# Mutating a minibinder against a DUF4286 family protein

The target was a DUF4286 family protein from Bacteroidales, possibly one domain of the full protein. Its site consisted mostly of strands, with hydrophobic and threonine side chains bordered by loops carrying charged residues.

Target sequence: MVVNTTFHVEQSIEQEFIDWIRSDYISEAVTKAHLHTPLFMRILTPMEGGTGYAVQLQAQSKAHVEEWLEAIQPRLLSAMAQKWGKKVMFFTTVMEKVK

Starting binder, 78 residues: SSARALRIALQLVLQTGKLALPILGSDEFVKKPAGASFFDVEILRLRREGDRLVARVRVRDKATGEVRTFEGSTDLNQ

The two are predicted to dock like this:
């Protein structure tokens, strides 16, 4: 299973956001939520008022996805909103491989 | 403004759809949003039309409860 979170980030906090994704967000996804194979991407299509980023995380089970979505990611995204308010927005989706 | 935030939310949906196209063999992946800033988002349609990805979404503003439906598109070659 793949969990994708796409972010819109205003220029003023962009470097702090990148550092936080690497040091905190991905670190907790891997060490506490047992997700793996993180992919952190900049979206090259121009967006209004900022830059798009995406983090994709793989999960071995639905239970790991549920732990991430229900317990761990909400705390991280709440901390993100406390730091940067409306300067960062997100959208999360869950995807499975097509057989 | 709320209009700006909504435009950004739509762009987030469209860019997510572009990232998911190589994985998607069905609508199930795109129809299962799991959270968003400021809005609850439901994807009503996400379809490739030529060189563009077209989306129709229903959003509910978390603060006001107002529900709106929007359409948008993005270039698949950009």
């Amino acid at each position: 299973m793949v969990v994708n979170t796409t972010f819109h980030v205003e220029q003023s906090i962009e470097q702090e956001f990148i550092d936080w994704i690497r040091s905190d967000y991905i670190s907790e996804a891997v060490t506490k939520a047992h997700l793996h194979t993180p992919l952190f991407m900049r979206i090259l299509t121009p967006m209004e008022g900022g830059t798009g980023y995406a983090v994709q995380l793989q999960a071995q089970s639905k239970a790991h996805v549920e732990e991430w979505l229900e317990a761990i990611q909400p705390r991280l995204l709440s901390a993100m909103a406390q730091k940067w308010g409306k300067k960062v927005m997100f959208f999360t989706t869950v995807m499975e491989k097509v057989k | 403004s709320s209009a700006r935030a909504l435009r950004i939310a739509l762009q987030l949906v469209l860019q997510t759809g572009k990232l998911a196209l190589p994985i998607l063999g069905s609508d199930e992946f795109v129809k299962k949003p799991a959270g968003a800033s400021f809005f609850d988002v439901e994807i009503l349609r996400l379809r490739r039309e030529g060189d563009r990805l077209v989306a129709r979404v229903r959003v509910r503003d978390k603060a006001t409860g107002e529900v709106r439906t929007f359409e948008g598109s993005t270039d698949l070659n950009q």

The binder laid its first helix across the site and paired its first strand with a target strand. All structures and changes in binding described here were computed, and none was measured. Each mutant was made from the best design so far, the incumbent, and compared with it.

1. T16L+Q78T changed two binder residues. Helical Thr16 had hydrogen-bonded to target Thr6 and packed against Phe91 and Thr93, while terminal Gln78 only grazed Thr45 and Pro46. The mutant scored far below the starting design, which remained the incumbent. It could not be placed reliably on the target. Losing a hydroxyl and adding bulk at position 16 was a plausible cause, but neither mutation was tested alone.

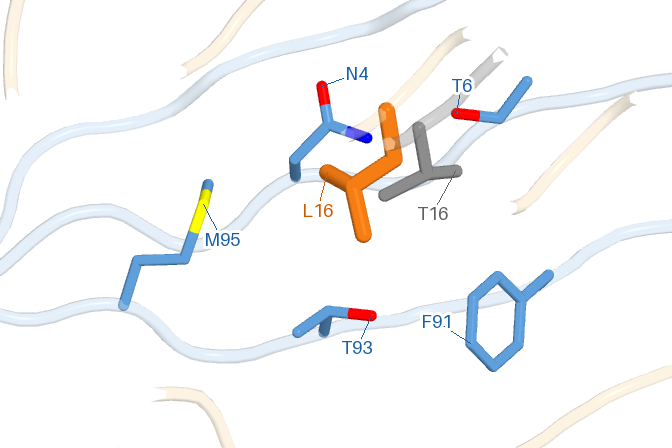
T16L near target Thr6, Phe91 and Thr93, with the old side chain gray, the new one orange and target residues blue. Throughout, dashed lines are the polar contacts of just the one model drawn; a bond that most other predictions lack is treated as absent in the text.

2. A9L enlarged an alanine in the binder's helix that had scarcely reached target Met89. The mutation was predicted to improve binding and was carried forward. Leu9 packed against target Phe91, suggesting that the longer hydrophobic side chain covered aromatic surface beyond alanine's reach.

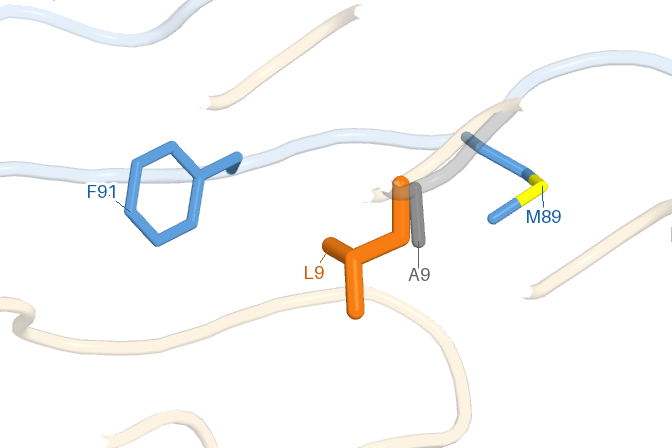
A9L with target Met89 and Phe91.

3. A5N+L46Y altered the binder's helical Ala5, which had rested on target Met89, and Leu46 in its second strand, which had no consistent contact. This mutant scored above the incumbent and replaced it. Asn5 stayed on Met89, and Tyr46 brushed Phe91. Elsewhere, binder Ala20 and Lys31 gained contact with target Met95, and Phe29 with Glu96. The binder may have settled more closely overall, though neither mutation could be credited individually.

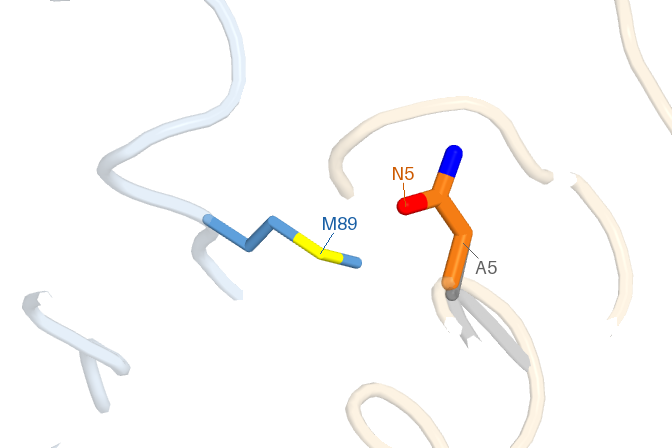
A5N beside target Met89.

4. Q15F+Y46M replaced the binder's helical Gln15, which had packed against target Ile43 and Thr45 and hydrogen-bonded to the latter, and Tyr46, which lightly touched Phe91. The pair was predicted to impair binding and was dropped. Phe15 kept the packing and reached target Met47 but could not form the hydrogen bond. Met46 made no lasting contact, and binder Phe29 left Glu96. The missing polar bond may have outweighed the added packing, although position 46 could also have contributed.

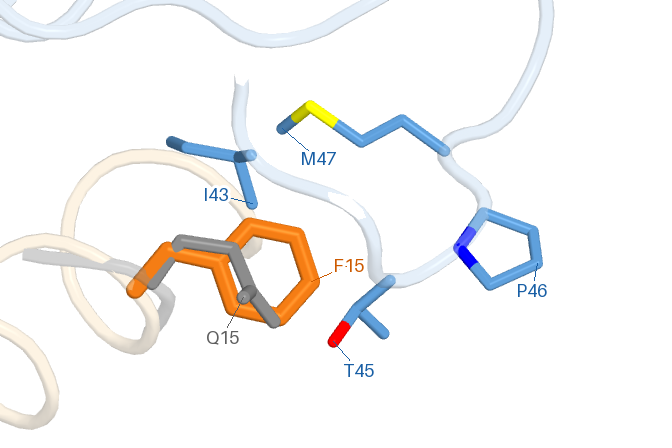
Q15F with target Ile43, Thr45 and Met47.

5. Q11L+F29Y involved the binder's helix and a loop. Gln11 had lain against target Met47 and Glu48, hydrogen-bonding to the Glu48 backbone, and Phe29 had touched Glu96 and Lys97. Predicted binding was essentially unchanged, so the incumbent stayed. Leu11 only skimmed its neighbors, Tyr29 added target Met95, and binder Leu19 lost Met41. These differences either offset each other or mattered little.

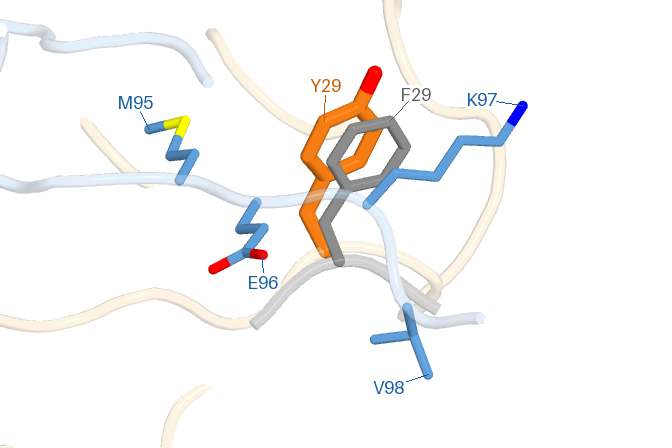
F29Y with target Met95, Glu96 and Lys97.

6. F29Y+K31R combined two mutations in that loop, where Phe29 had met target Glu96 and Lys97, and Lys31 had met Met95. The mutant scored level with the incumbent and was not kept. Tyr29 again added Met95, and Arg31 packed much as lysine had. Both mutations preserved the general chemistry of the side chain, which probably explained the lack of effect.

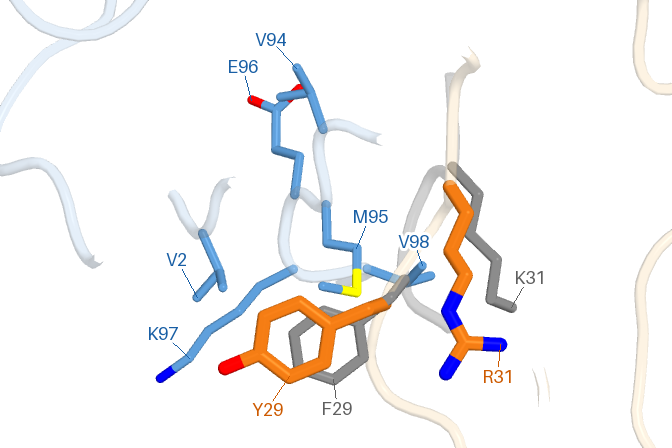
F29Y+K31R along target Met95, Glu96 and Lys97.

7. S37V changed a loop residue just beyond the binder's first strand. Ser37 had packed against target Met89 and Phe90, bonding to the Phe90 backbone through both its own backbone and its hydroxyl. The mutation was predicted to impair binding severely and was rejected. Val37 kept the packing but neither hydrogen bond. Farther away, binder Glu28 and Val30 lost backbone bonds to target Val98 and Glu96, and Phe29 left Glu96. The small polar serine apparently anchored the strand pairing in a way that branched, nonpolar valine could not.

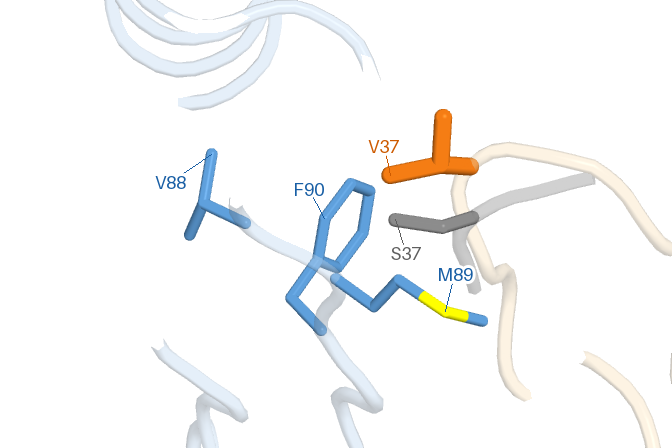
S37V with target Val88, Met89 and Phe90.

8. K31P put proline just before the binder's first strand, where Lys31 had packed against target Met95. It scored above the incumbent and was adopted. Pro31 touched both Thr93 and Met95, binder Ile23 gained target Val2 and Met95, and binder Ile43 gained Phe91. In exchange, the Leu9 contact with Phe91, the Phe29 contact with Glu96 and the Glu28 backbone bond to Val98 disappeared. Since arginine here had brought no gain alongside F29Y, the benefit plausibly came from proline's compact ring and its restraint of the backbone.

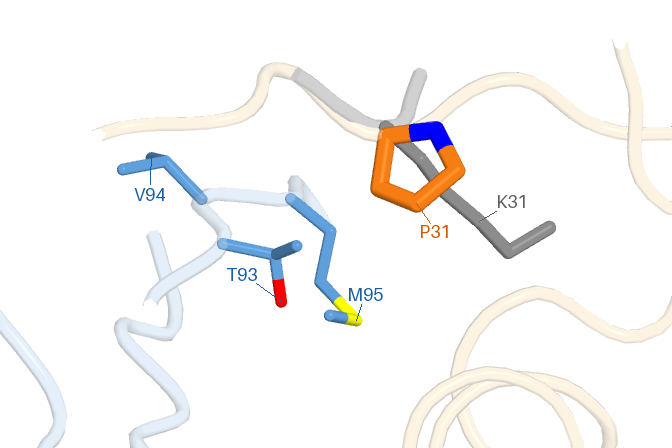
K31P with target Thr93, Val94 and Met95.

9. L24E introduced a negative charge late in the binder's helix, where Leu24 had leaned on target Met95. Binding was predicted to stay about the same, and leucine was retained. Glu24 also touched Met95, perhaps through its methylene groups while its carboxylate remained in solvent.

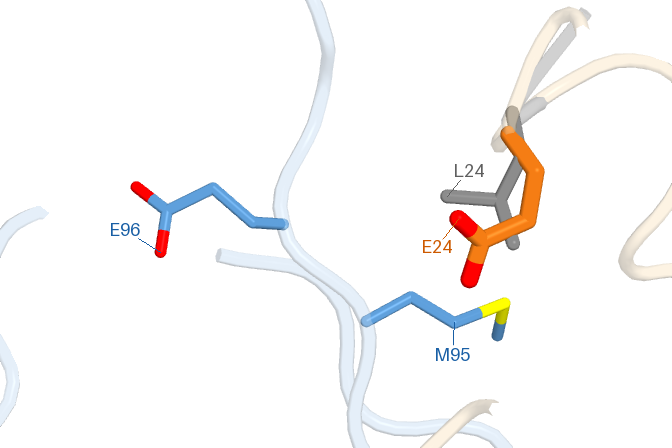
L24E near target Met95 and Glu96.

10. N5I made the binder's helical Asn5, which sat on target Met89, hydrophobic. The mutant scored about even with the incumbent, which stood. Ile5 made the same contact. Alanine, asparagine and isoleucine had now all reached Met89, suggesting a permissive position where extra hydrophobicity earned little.

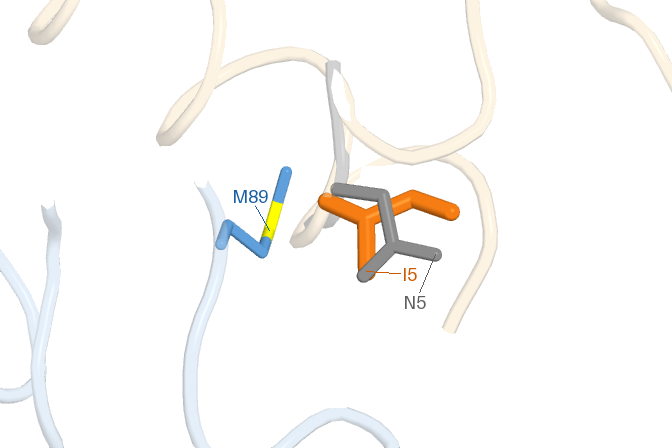
N5I against target Met89.

11. I43Y placed an aromatic ring in the binder's second strand, where its Ile43 had packed against target Phe91. No clear change in binding was predicted, and the mutation was left behind. Tyr43 had no persistent target contact, and binder Ile23 lost Val2. However, binder Leu9 and Leu44 now met Phe91, so other side chains may have compensated.

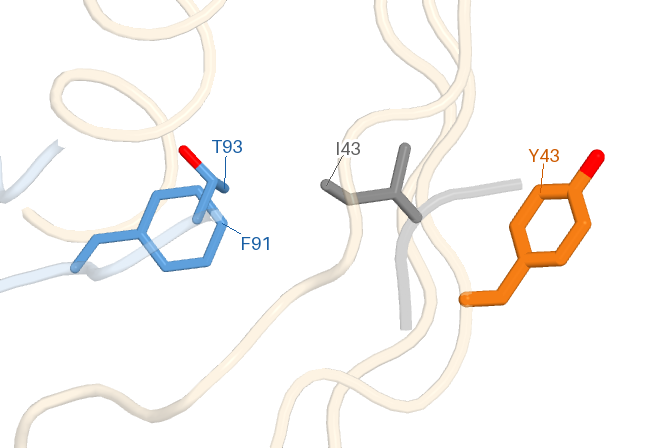
I43Y near target Phe91 and Thr93.

12. K32R altered a residue in the binder's first strand whose backbone had hydrogen-bonded to target Val94. It scored neither above nor below the incumbent to any clear degree and was not adopted. Arg32 kept that bond, packed against Val94 and formed a salt bridge with target Glu66. Exposed ion pairs compete with water, which might explain why the additions brought no gain.

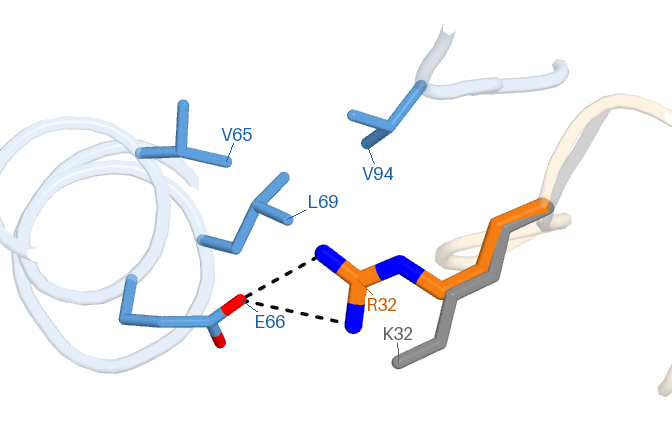
K32R with target Glu66 and Val94.

13. Q11A shortened the binder's helical Gln11, which had packed against target Met47 and Glu48 and bonded to the Glu48 backbone. Predicted binding held steady, and the incumbent remained. Ala11 barely reached Met47, while binder Leu12 picked up contact with it. Taken with the earlier leucine mutant, this suggested that the glutamine's hydrogen bond was dispensable.

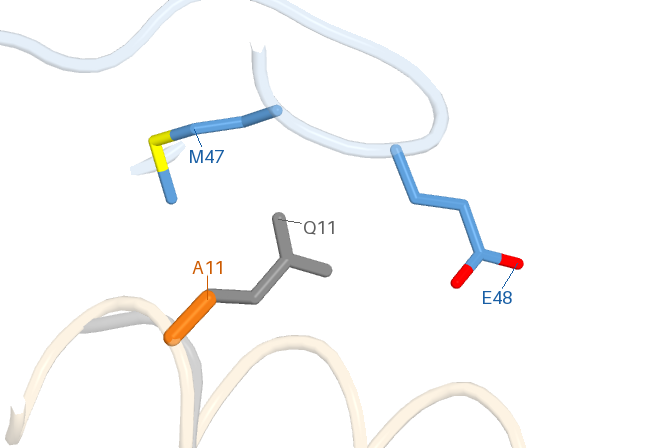
Q11A with target Met47 and Glu48.

14. I23V removed one carbon from the binder's helical Ile23, which had touched target Val2 and Met95. The mutant scored on a par with the incumbent and was set aside. Val23 retained both contacts, so the smaller branched side chain seemed sufficient for this hydrophobic patch.

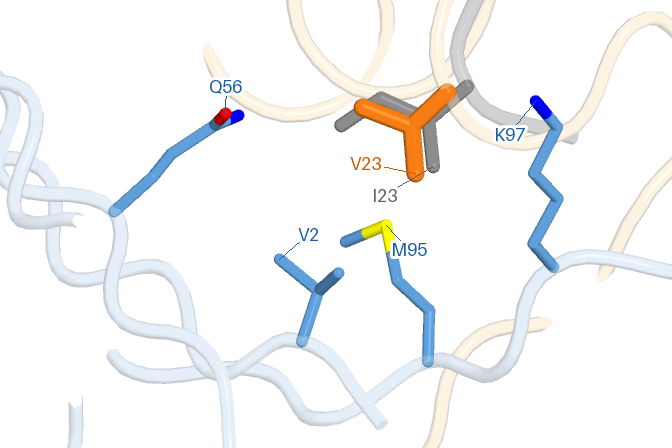
I23V with target Val2 and Met95.

15. F38S exchanged a ring for a small polar group in the binder loop after the first strand. Phe38 had packed against target Lys86 and Met89. The mutant scored far below the incumbent and was discarded. Ser38 held no regular contact. Binder Gln11 also lost its Met47 contact and Glu48 bond, and Ile23 lost Val2. New contacts from binder Pro31 to Phe91 and from the Lys32 backbone to Thr93 did not compensate. The ring had probably secured this end of the interface by covering methionine and the hydrocarbon part of lysine.

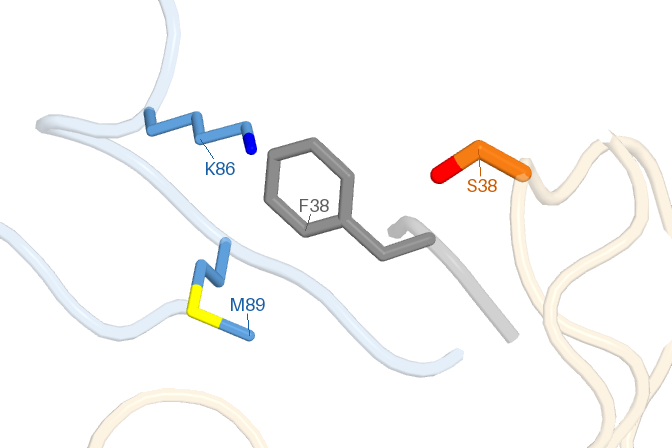
F38S with target Lys86 and Met89.

16. R7H replaced the binder's helical Arg7, which had formed a salt bridge with target Glu48. The predicted effect on binding was negligible, and arginine stayed. His7 hydrogen-bonded to Glu48 and packed against it, so a polar partner apparently served as well as a fully charged one.

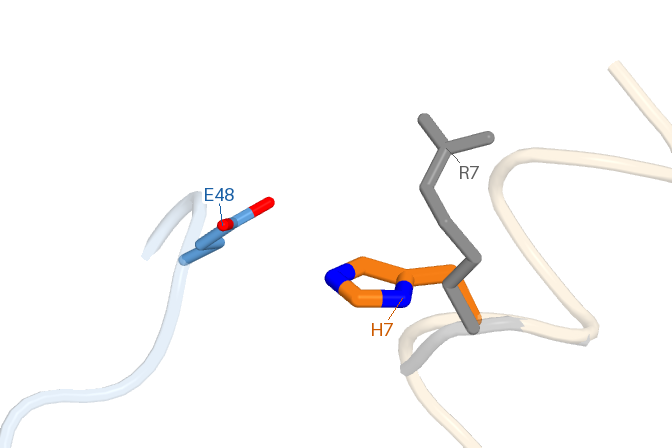
R7H beside target Glu48.

17. A34M lengthened Ala34 in the binder's first strand, which had packed against target Leu69 and Thr92 and shared a backbone hydrogen bond with Thr92. It scored much like the incumbent and did not displace it. Met34 kept those interactions and added target Val94, while binder Pro31 lost Thr93. There seemed to be room for a longer side chain but no net reward.

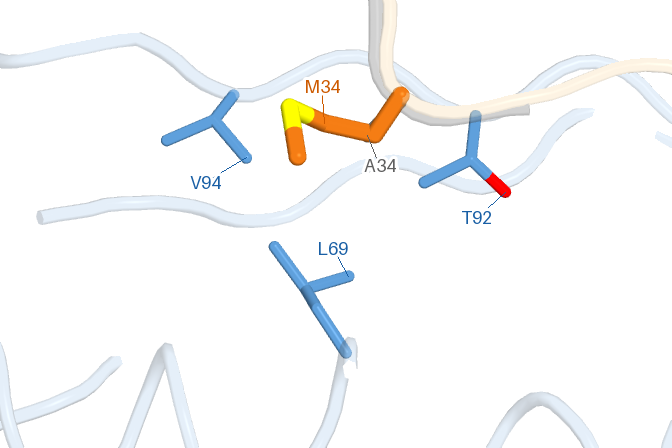
A34M with target Leu69, Thr92 and Val94.

The best design was therefore mutant 8, carrying A5N+A9L+K31P+L46Y. It was predicted to bind far better than the starting design, and its interface was modelled with confidence.

Final sequence: SSARNLRILLQLVLQTGKLALPILGSDEFVPKPAGASFFDVEILRYRREGDRLVARVRVRDKATGEVRTFEGSTDLNQ

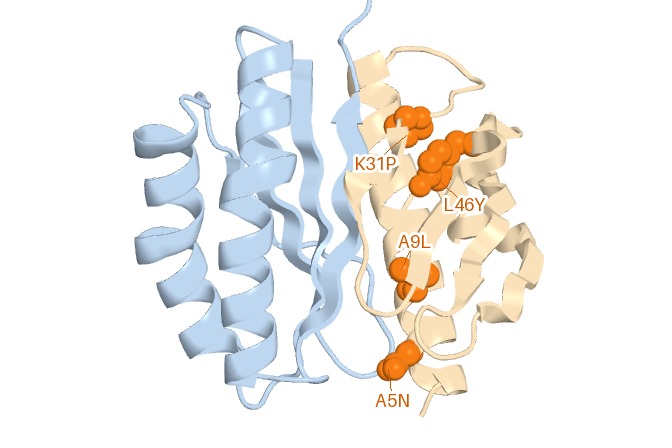
The final complex, with the target pale blue, the binder pale orange and the side chains that differ from the start shown as orange spheres.

For this target, the predictions favored hydrophobic cover over Met89, Phe91 and Met95, beside backbone pairing with Phe90, Thr92 and Val94. Binder Leu12 sat centrally, with Ile8 and Val13 nearby, although none of these was mutated. The clearest side-chain preferences were a small hydrogen-bonding residue at binder position 37, a large nonpolar one such as phenylalanine at 38, and proline at 31. Leucine was favored over alanine at 9, even though its Phe91 contact did not persist. Polar Gln15 and Thr16, facing target Thr45 and Thr6, and the Asn5 and Tyr46 pair appeared worth keeping, on evidence drawn largely from double mutants.

The predictions argued against removing the hydroxyl at 37 or the ring at 38 and, less certainly, against making 15 or 16 hydrophobic. Binder positions 5, 7, 11, 23, 24, 29, 32, 34 and 43 tolerated the replacements tried, but adding contacts at such positions did not by itself improve predicted binding.